The binder covered a patch of β-strands and an adjoining loop on the target, a DUF3247 domain-containing protein from Rhodanobacteraceae. It was an antibody Fv, whose heavy chain (HC) and light chain (LC) are each numbered sequentially as shown. All structures and binding effects described here were computed, not measured.

Target sequence: MSKQAPRICTTDADVGRLETLISQLPAHGRVVLSLRNGTTYTGVVKVRASTQVFRDPQGEEGINAVITLESPAAPHGAWNLWLDQVEHVEHLDSGLGGEN

Starting design: VH: QVQLQQSGPGLVKPSQTLSLTCTVAGGSISSGDYSWSWIRQPAGKGLEWIGRIHYDGSTDYNPSLKSRVTISVDTSKNQFSLRLSSVTAEDTAVYYCARLGGGYGNPLQGFDVWGKGTTVTVSS VL: AIRMTQSPSSLSASVGDRVTITCQASQDTLGALNWYQQKPGKAPKLLIYVANRLHTGVPSRFSGSGFGTDFTFTISSLQPEDIATYYCQQTWYLPFTFGQGTKLEIK

In silico complex, binder last:
Amino acid sequence: MSKQAPRICTTDADVGRLETLISQLPAHGRVVLSLRNGTTYTGVVKVRASTQVFRDPQGEEGINAVITLESPAAPHGAWNLWLDQVEHVEHLDSGLGGEN
Amino acid sequence: QVQLQQSGPGLVKPSQTLSLTCTVAGGSISSGDYSWSWIRQPAGKGLEWIGRIHYDGSTDYNPSLKSRVTISVDTSKNQFSLRLSSVTAEDTAVYYCARLGGGYGNPLQGFDVWGKGTTVTVSS
Amino acid sequence: AIRMTQSPSSLSASVGDRVTITCQASQDTLGALNWYQQKPGKAPKLLIYVANRLHTGVPSRFSGSGFGTDFTFTISSLQPEDIATYYCQQTWYLPFTFGQGTKLEIK
Repeated sequence: MSKQAPRICTTDADVGRLETLISQLPAHGRVVLSLRNGTTYTGVVKVRASTQVFRDPQGEEGINAVITLESPAAPHGAWNLWLDQVEHVEHLDSGLGGEN
Repeated sequence: QVQLQQSGPGLVKPSQTLSLTCTVAGGSISSGDYSWSWIRQPAGKGLEWIGRIHYDGSTDYNPSLKSRVTISVDTSKNQFSLRLSSVTAEDTAVYYCARLGGGYGNPLQGFDVWGKGTTVTVSS
Repeated sequence: AIRMTQSPSSLSASVGDRVTITCQASQDTLGALNWYQQKPGKAPKLLIYVANRLHTGVPSRFSGSGFGTDFTFTISSLQPEDIATYYCQQTWYLPFTFGQGTKLEIK
């Protein structure tokens, strides 16, 4: 039984990019994710994402992953994001808010 | 260019319900890109966040006011509204509607668009 | 609720001076710290978000820095039009909370 996703990755390059993003998103990591559409999401990684098999709306099988970011101000306390849409990961640390 | 247009009465009697409406011009509530808040400021004092609403009607309220506040949305009129029940003189303030940037996705952009404010006086 | 404490409550400075205002949160806001300018009779205006990012159209003399619980807002060279009250605000935890404000006047 296949889970559904709005989009899937089918090439080795695209799947490899998902795995690279996952490696940047350890559980409990404090991050800002920038999406391809220019929006950003801030939160704490709940659990490390993993790639899974999904079907897209056309019934084609491929790979994607969901990341959950905990954020108290988010609706229902968390953001759930598809990693194929993530452009950039910024890690927050004790030095955030430096001079610029 | 998005603007927030406020309407509602400026004088309310004690124990009555304060009712204000904010109309979004130049943008759309139904898009889901933003959340919509009410914020108040007593004369000469600081700002207090009252609560927010999303396009789908989901709300969050300041616990200090939760028992008395209702925020609602009418996406067909591109409006959201505040009702504050059982008002007292302590509810006298300027009331602002404001937009929080980034819709569901970006709570970190701050309140980037504000209404001009409605001065509400609670007096007999 | 997260308490936001600004210092000083008021200050006077001359045109051209460097002005610094601080804001302390009662707990870590993970960088979700904004600064607003409010002139008399007007709604607040967003200047800085995420501690150090300038909102569109805001002059570069305004800046912010800080992390954790301690944040700083700076005007590098004070201008006459900068007379206002300045507020910090956190948007990480509900309810969203503001500092008590800092009133800035020109000598």

In the starting model, LC Trp92 of CDR-L3 lay across target Thr42, Gly43, Ser71 and Pro72 and made a backbone-to-backbone hydrogen bond with target Ala73. LC Tyr93 rested on target Pro72, while LC Leu94 and Phe96 met target Ala73, whose backbone also hydrogen-bonded to HC Arg52. Target Arg30 formed a salt bridge with LC Asp28 and lay against LC Leu30, and LC Phe67 reached target Leu96. HC His54 and Tyr104 contacted target Pro75, HC Pro107 target Trp79, and HC Leu108 target Thr42. Each candidate was made from, and compared with, the best design up to that point, termed the working design.

The main finding for the first candidate, LC Leu30→Glu, was that it greatly weakened the predicted interaction. Leucine at this CDR-L1 position had rested against target Arg30. Although glutamate can pair with arginine, no reliable binding pose emerged, suggesting that nonpolar packing served better here than another negative charge near LC Asp28.

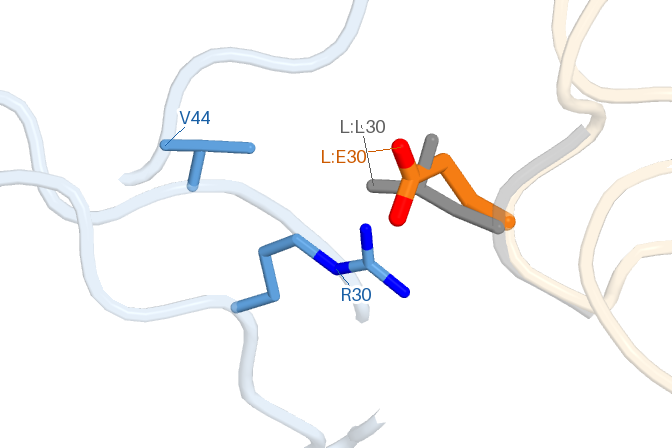
LC Leu30→Glu is overlaid on the earlier pose, with the old side chain gray, the new one orange, and target Arg30 and Val44 blue. Only one of the repeated predictions is pictured each time, with dashes for its possible hydrogen bonds; the text goes by what most predictions agree on, which may be fewer bonds.

HC Leu108→Phe and LC Ala51→Glu were tested together, and predicted affinity worsened sharply. The CDR-H3 leucine had contacted target Thr42, whereas the CDR-L2 alanine had no persistent partner. The candidate could not be placed with confidence, and either the added bulk or the added charge may have been responsible.

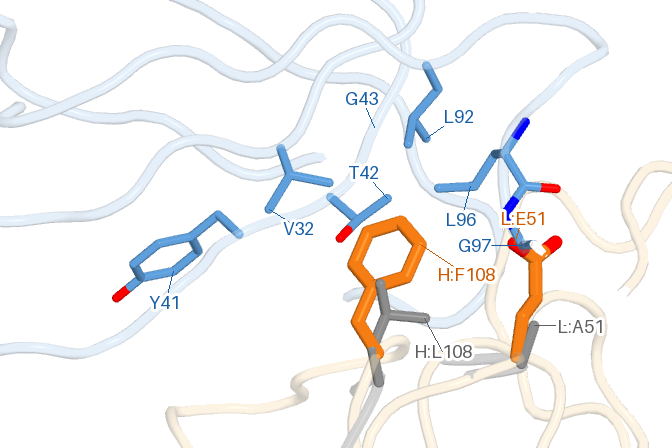
HC Leu108→Phe and LC Ala51→Glu are overlaid on the earlier pose, with target residues including Val32, Tyr41, Thr42 and Leu92.

LC Leu94→Ile amounted to a downgrade in modelled binding. The CDR-L3 leucine had lain against target Ala73, and with isoleucine the pose became uncertain. Because isoleucine is also hydrophobic but branches closer to the backbone, shape probably mattered at this site.

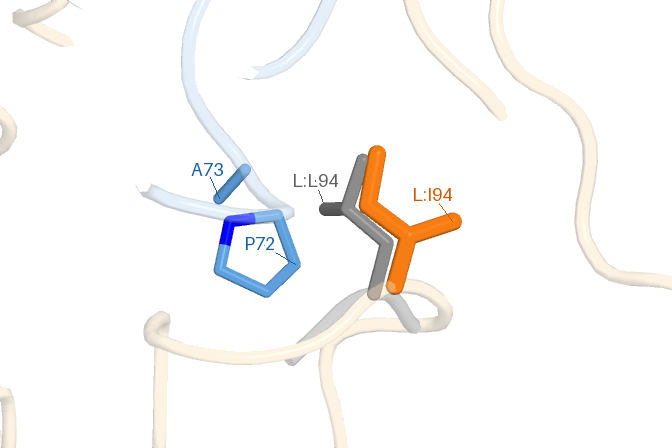
LC Leu94→Ile is shown with target Pro72 and Ala73.

LC Leu94→Gly, compared with the working design, was predicted to reduce affinity severely, and again no dependable pose was found. Glycine removed the side chain that had met target Ala73 and allowed more backbone freedom, either of which could explain the larger loss.

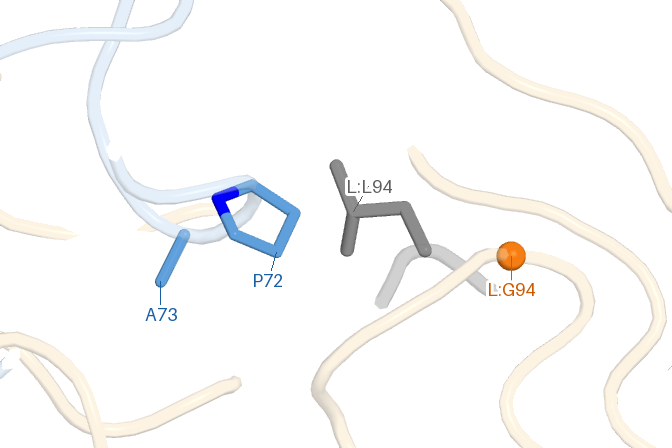
LC Leu94→Gly is shown with target Pro72 and Ala73.

The key result for HC Gly105→Ile with HC Asn106→Tyr was a much weaker computed interaction. In CDR-H3, the glycine had only grazed target Tyr41 and Trp79, and the asparagine had made no lasting contact. The larger side chains may have distorted the loop, but the model was too uncertain to show this.

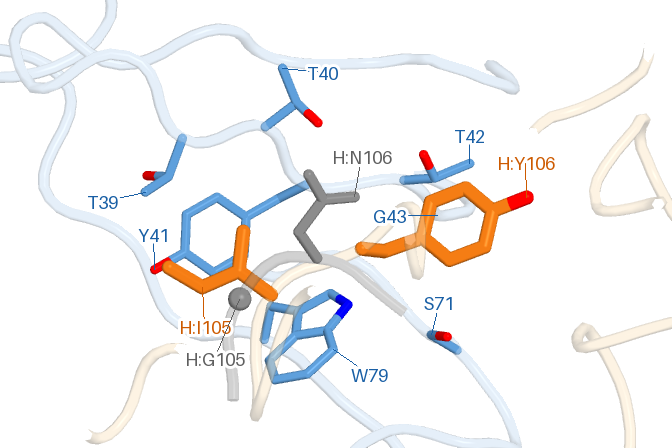
HC Gly105→Ile and Asn106→Tyr are overlaid on the earlier pose, with target residues including Thr40, Tyr41 and Trp79.

HC Leu108→Gln was evaluated next, and predicted affinity improved. Glutamine contacted target Thr42 as leucine had, but the pose shifted. The backbone of HC Gly103 gained a hydrogen bond to target Tyr41, and HC Asn106 settled against that tyrosine while hydrogen-bonding to the backbone of target Thr40. HC Tyr104 lost its packing against target Pro75. The benefit therefore appeared to come from reseating CDR-H3 along the strand, and this candidate became the working design.

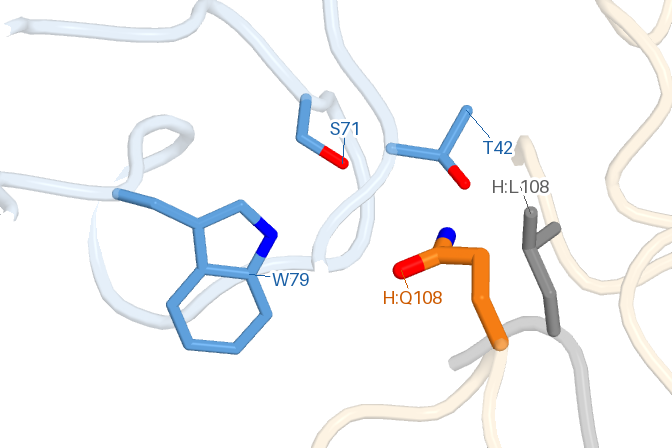
HC Leu108→Gln is shown with target Thr42, Ser71 and Trp79.

HC Asn106→Thr represented a major downgrade in expected binding. Asparagine had hydrogen-bonded to the backbone of target Thr40 and lain against target Tyr41 and Trp79. The shorter, branched threonine plausibly could not reproduce this arrangement, although the candidate gave no trustworthy pose.

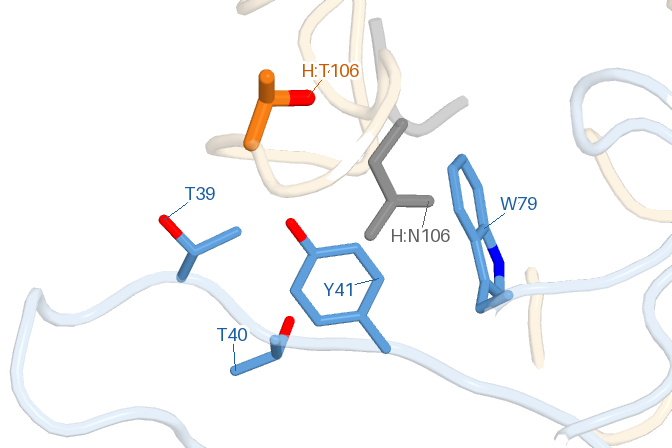
HC Asn106→Thr is overlaid on the earlier pose, with target Thr39, Thr40, Tyr41 and Trp79.

LC Leu30→Asp with LC Leu94→Gln was predicted to lower affinity far below that of the working design. The leucines had contacted target Arg30 and Ala73, respectively, and their polar replacements left the pose unresolved. This agreed with the earlier losses at both positions, though the contributions could not be separated.

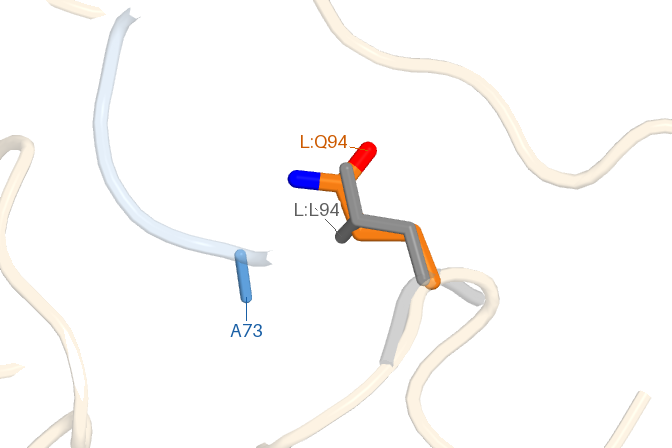
LC Leu94→Gln is overlaid on the earlier pose, with target Ala73.

The finding for LC Tyr93→Asn was that it left the predicted interaction essentially unchanged. Asparagine still rested on target Pro72, although LC Trp92 lost a contact with target Val44. The aromatic ring thus seemed dispensable, but with no clear gain the working design kept its tyrosine.

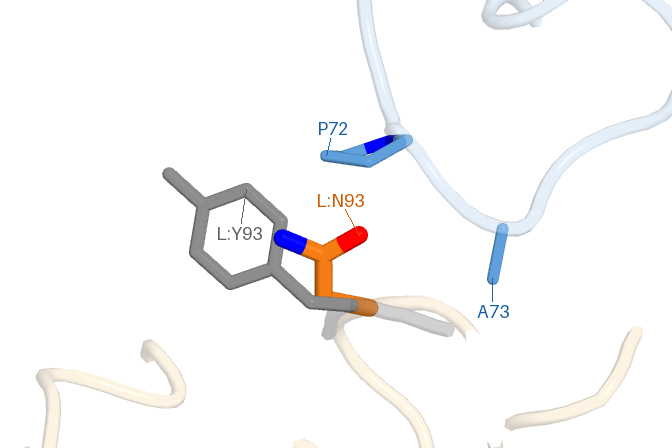
LC Tyr93→Asn is shown with target Pro72 and Ala73.

HC Tyr104→Phe and HC Gln109→Arg were introduced together in CDR-H3, and computed affinity fell steeply. The tyrosine had lightly touched target Tyr41, Pro75 and Trp79, whereas phenylalanine packed against target Leu35 and Tyr41. The glutamine had hydrogen-bonded to target Thr40, but arginine merely brushed target Gly38, Thr39 and Thr40. A hydrogen bond between LC Arg53 and target Ser34 also disappeared. The lost polar contacts may have outweighed the new packing, though neither mutation was tested alone.

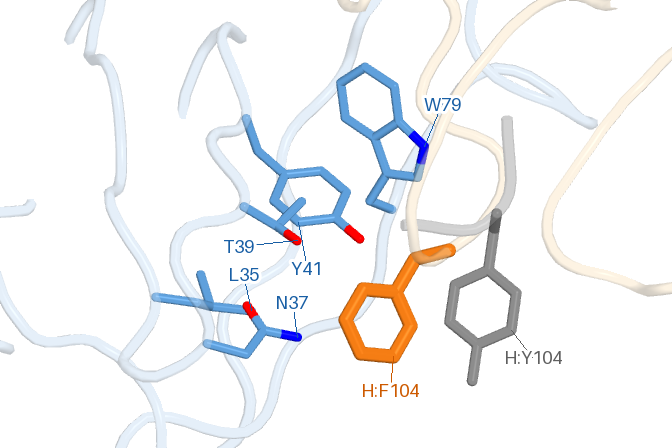
HC Tyr104→Phe is shown with target residues including Leu35, Tyr41 and Trp79.

LC Ala32→Met amounted to an upgrade in modelled binding. Alanine at this CDR-L1 position had made no consistent contact, while the longer, flexible methionine reached target Thr42. Filling this space apparently more than offset the loss of the hydrogen bonds from HC Gly103 to target Tyr41 and from LC Arg53 to target Ser34. The mutation was carried forward.

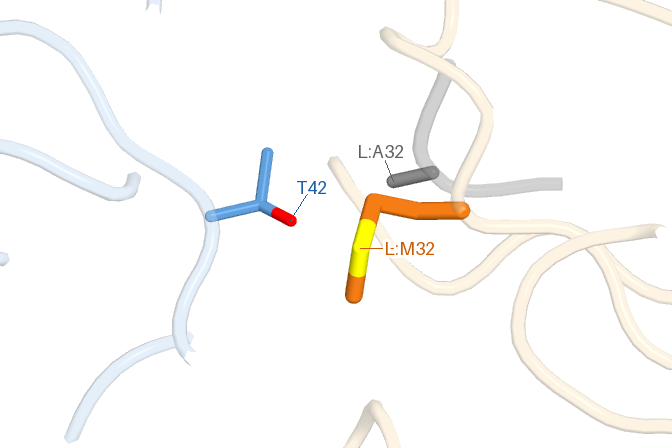
LC Ala32→Met is shown with target Thr42.

HC Leu100→Gly with LC Gly31→Ile was predicted to enhance affinity over the working design. HC position 100, in CDR-H3, had no stable target contact before or after, and the new CDR-L1 isoleucine only skimmed target Val32, Thr42 and Leu92. Elsewhere, HC Tyr104 gained packing against target Trp79 and a hydrogen bond to the backbone of target Asn80, while HC His54 left target Pro75. The benefit may have been indirect and could not be assigned to either mutation. Both were retained.

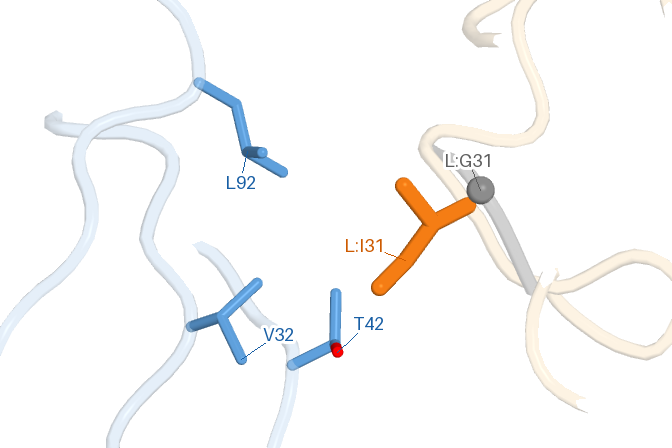
LC Gly31→Ile is shown with target Val32, Thr42 and Leu92.

The result for LC Met32→Ser with LC Tyr93→Asp was a weaker predicted interaction. Serine scarcely reached target Thr42, while aspartate kept the contact with target Pro72. LC Ile31 closed on target Thr42, HC Gln108 traded packing against target Tyr41 for a hydrogen bond to target Ser71, and HC Tyr104 lost its hold on target Trp79 and Asn80. Removal of the methionine was a plausible cause, given the earlier single mutations, but the new charge could not be excluded.

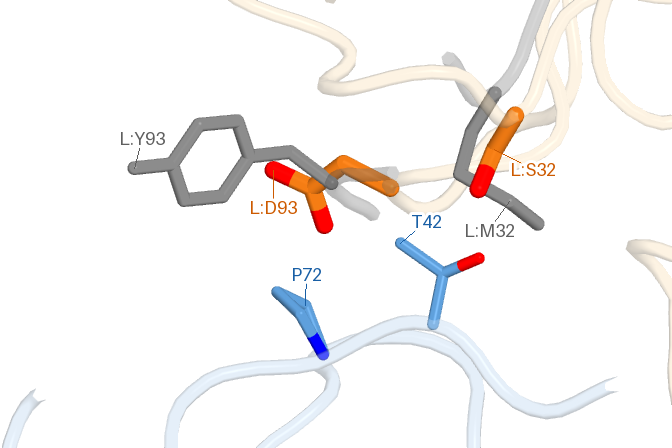
LC Met32→Ser and Tyr93→Asp are shown with target Thr42 and Pro72.

The reversion HC Gln108→Leu was tested, and predicted affinity was roughly maintained. Glutamine had by now lain against target Tyr41, whereas leucine met target Ala73 and Trp79. HC Tyr104 moved from target Trp79 and Asn80 to Pro75, and HC Pro107 from target Trp79 to Thr40. Glutamine stayed in the working design, but its earlier advantage appeared to depend on the surrounding sequence.

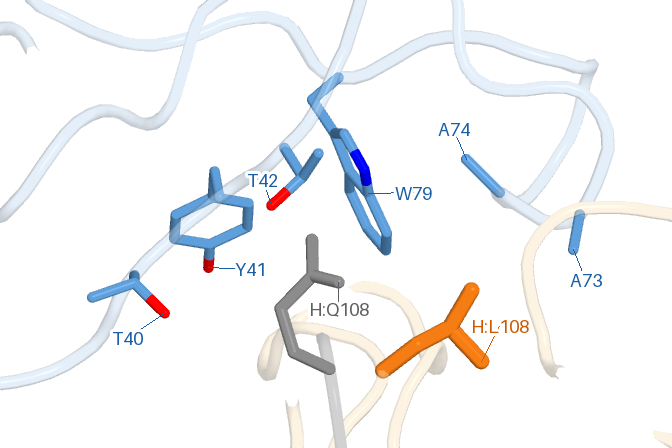
HC Gln108→Leu is shown with target residues including Tyr41, Ala73 and Trp79.

LC Leu30→Phe represented a downgrade in expected binding. Leucine had contacted target Arg30, Thr42 and Leu92; phenylalanine kept Arg30 and Leu92 but exchanged Thr42 for Val44. HC Tyr104 again left target Trp79 and Asn80 for Pro75. Together with the acidic replacements, this suggested that the site favored leucine's shape as well as its hydrophobicity.

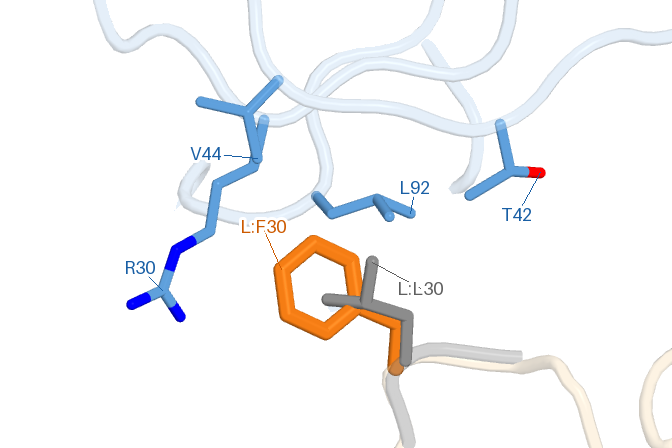
LC Leu30→Phe is shown with target Arg30, Thr42, Val44 and Leu92.

The best design overall carried HC Leu100→Gly, HC Leu108→Gln, LC Gly31→Ile and LC Ala32→Met. It was predicted to bind far better than the starting design, and its interface was modelled with confidence.

Final design: VH: QVQLQQSGPGLVKPSQTLSLTCTVAGGSISSGDYSWSWIRQPAGKGLEWIGRIHYDGSTDYNPSLKSRVTISVDTSKNQFSLRLSSVTAEDTAVYYCARGGGGYGNPQQGFDVWGKGTTVTVSS VL: AIRMTQSPSSLSASVGDRVTITCQASQDTLIMLNWYQQKPGKAPKLLIYVANRLHTGVPSRFSGSGFGTDFTFTISSLQPEDIATYYCQQTWYLPFTFGQGTKLEIK

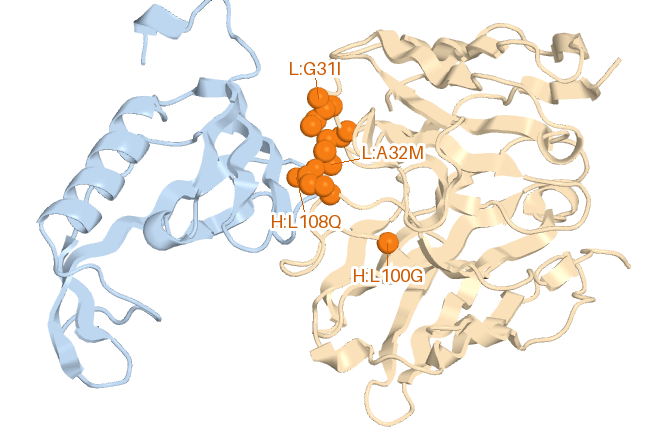
The final complex is shown with the target pale blue, the binder pale orange, and side chains that differ from the start as orange spheres.

Overall, the predictions favored a binder that held the target loop at Pro72 and Ala73 while covering the strand around target Tyr41 and Thr42. LC Trp92 spanned both with its large ring, supported at target Ala73 by LC Leu94, LC Phe96 and a hydrogen bond from HC Arg52. Of these, only LC position 94 was varied, and it preferred leucine, whereas neighboring position 93 accepted tyrosine or asparagine. Beside the salt bridge from LC Asp28 to target Arg30, the models favored leucine at LC position 30 and, at LC position 32, a nonpolar side chain long enough to reach target Thr42. In CDR-H3, the rings of HC Tyr104 and Pro107 covered target Tyr41 and Trp79, asparagine was preferred at HC position 106, and glutamine or leucine ultimately served at HC position 108. The predictions argued against acidic or aromatic residues at LC position 30, isoleucine or glycine at LC position 94, and threonine at HC position 106. Bulkier residues at HC positions 105, 106 and 108, and replacement of HC Tyr104 and Gln109, were also disfavored, although that evidence came only from paired mutations.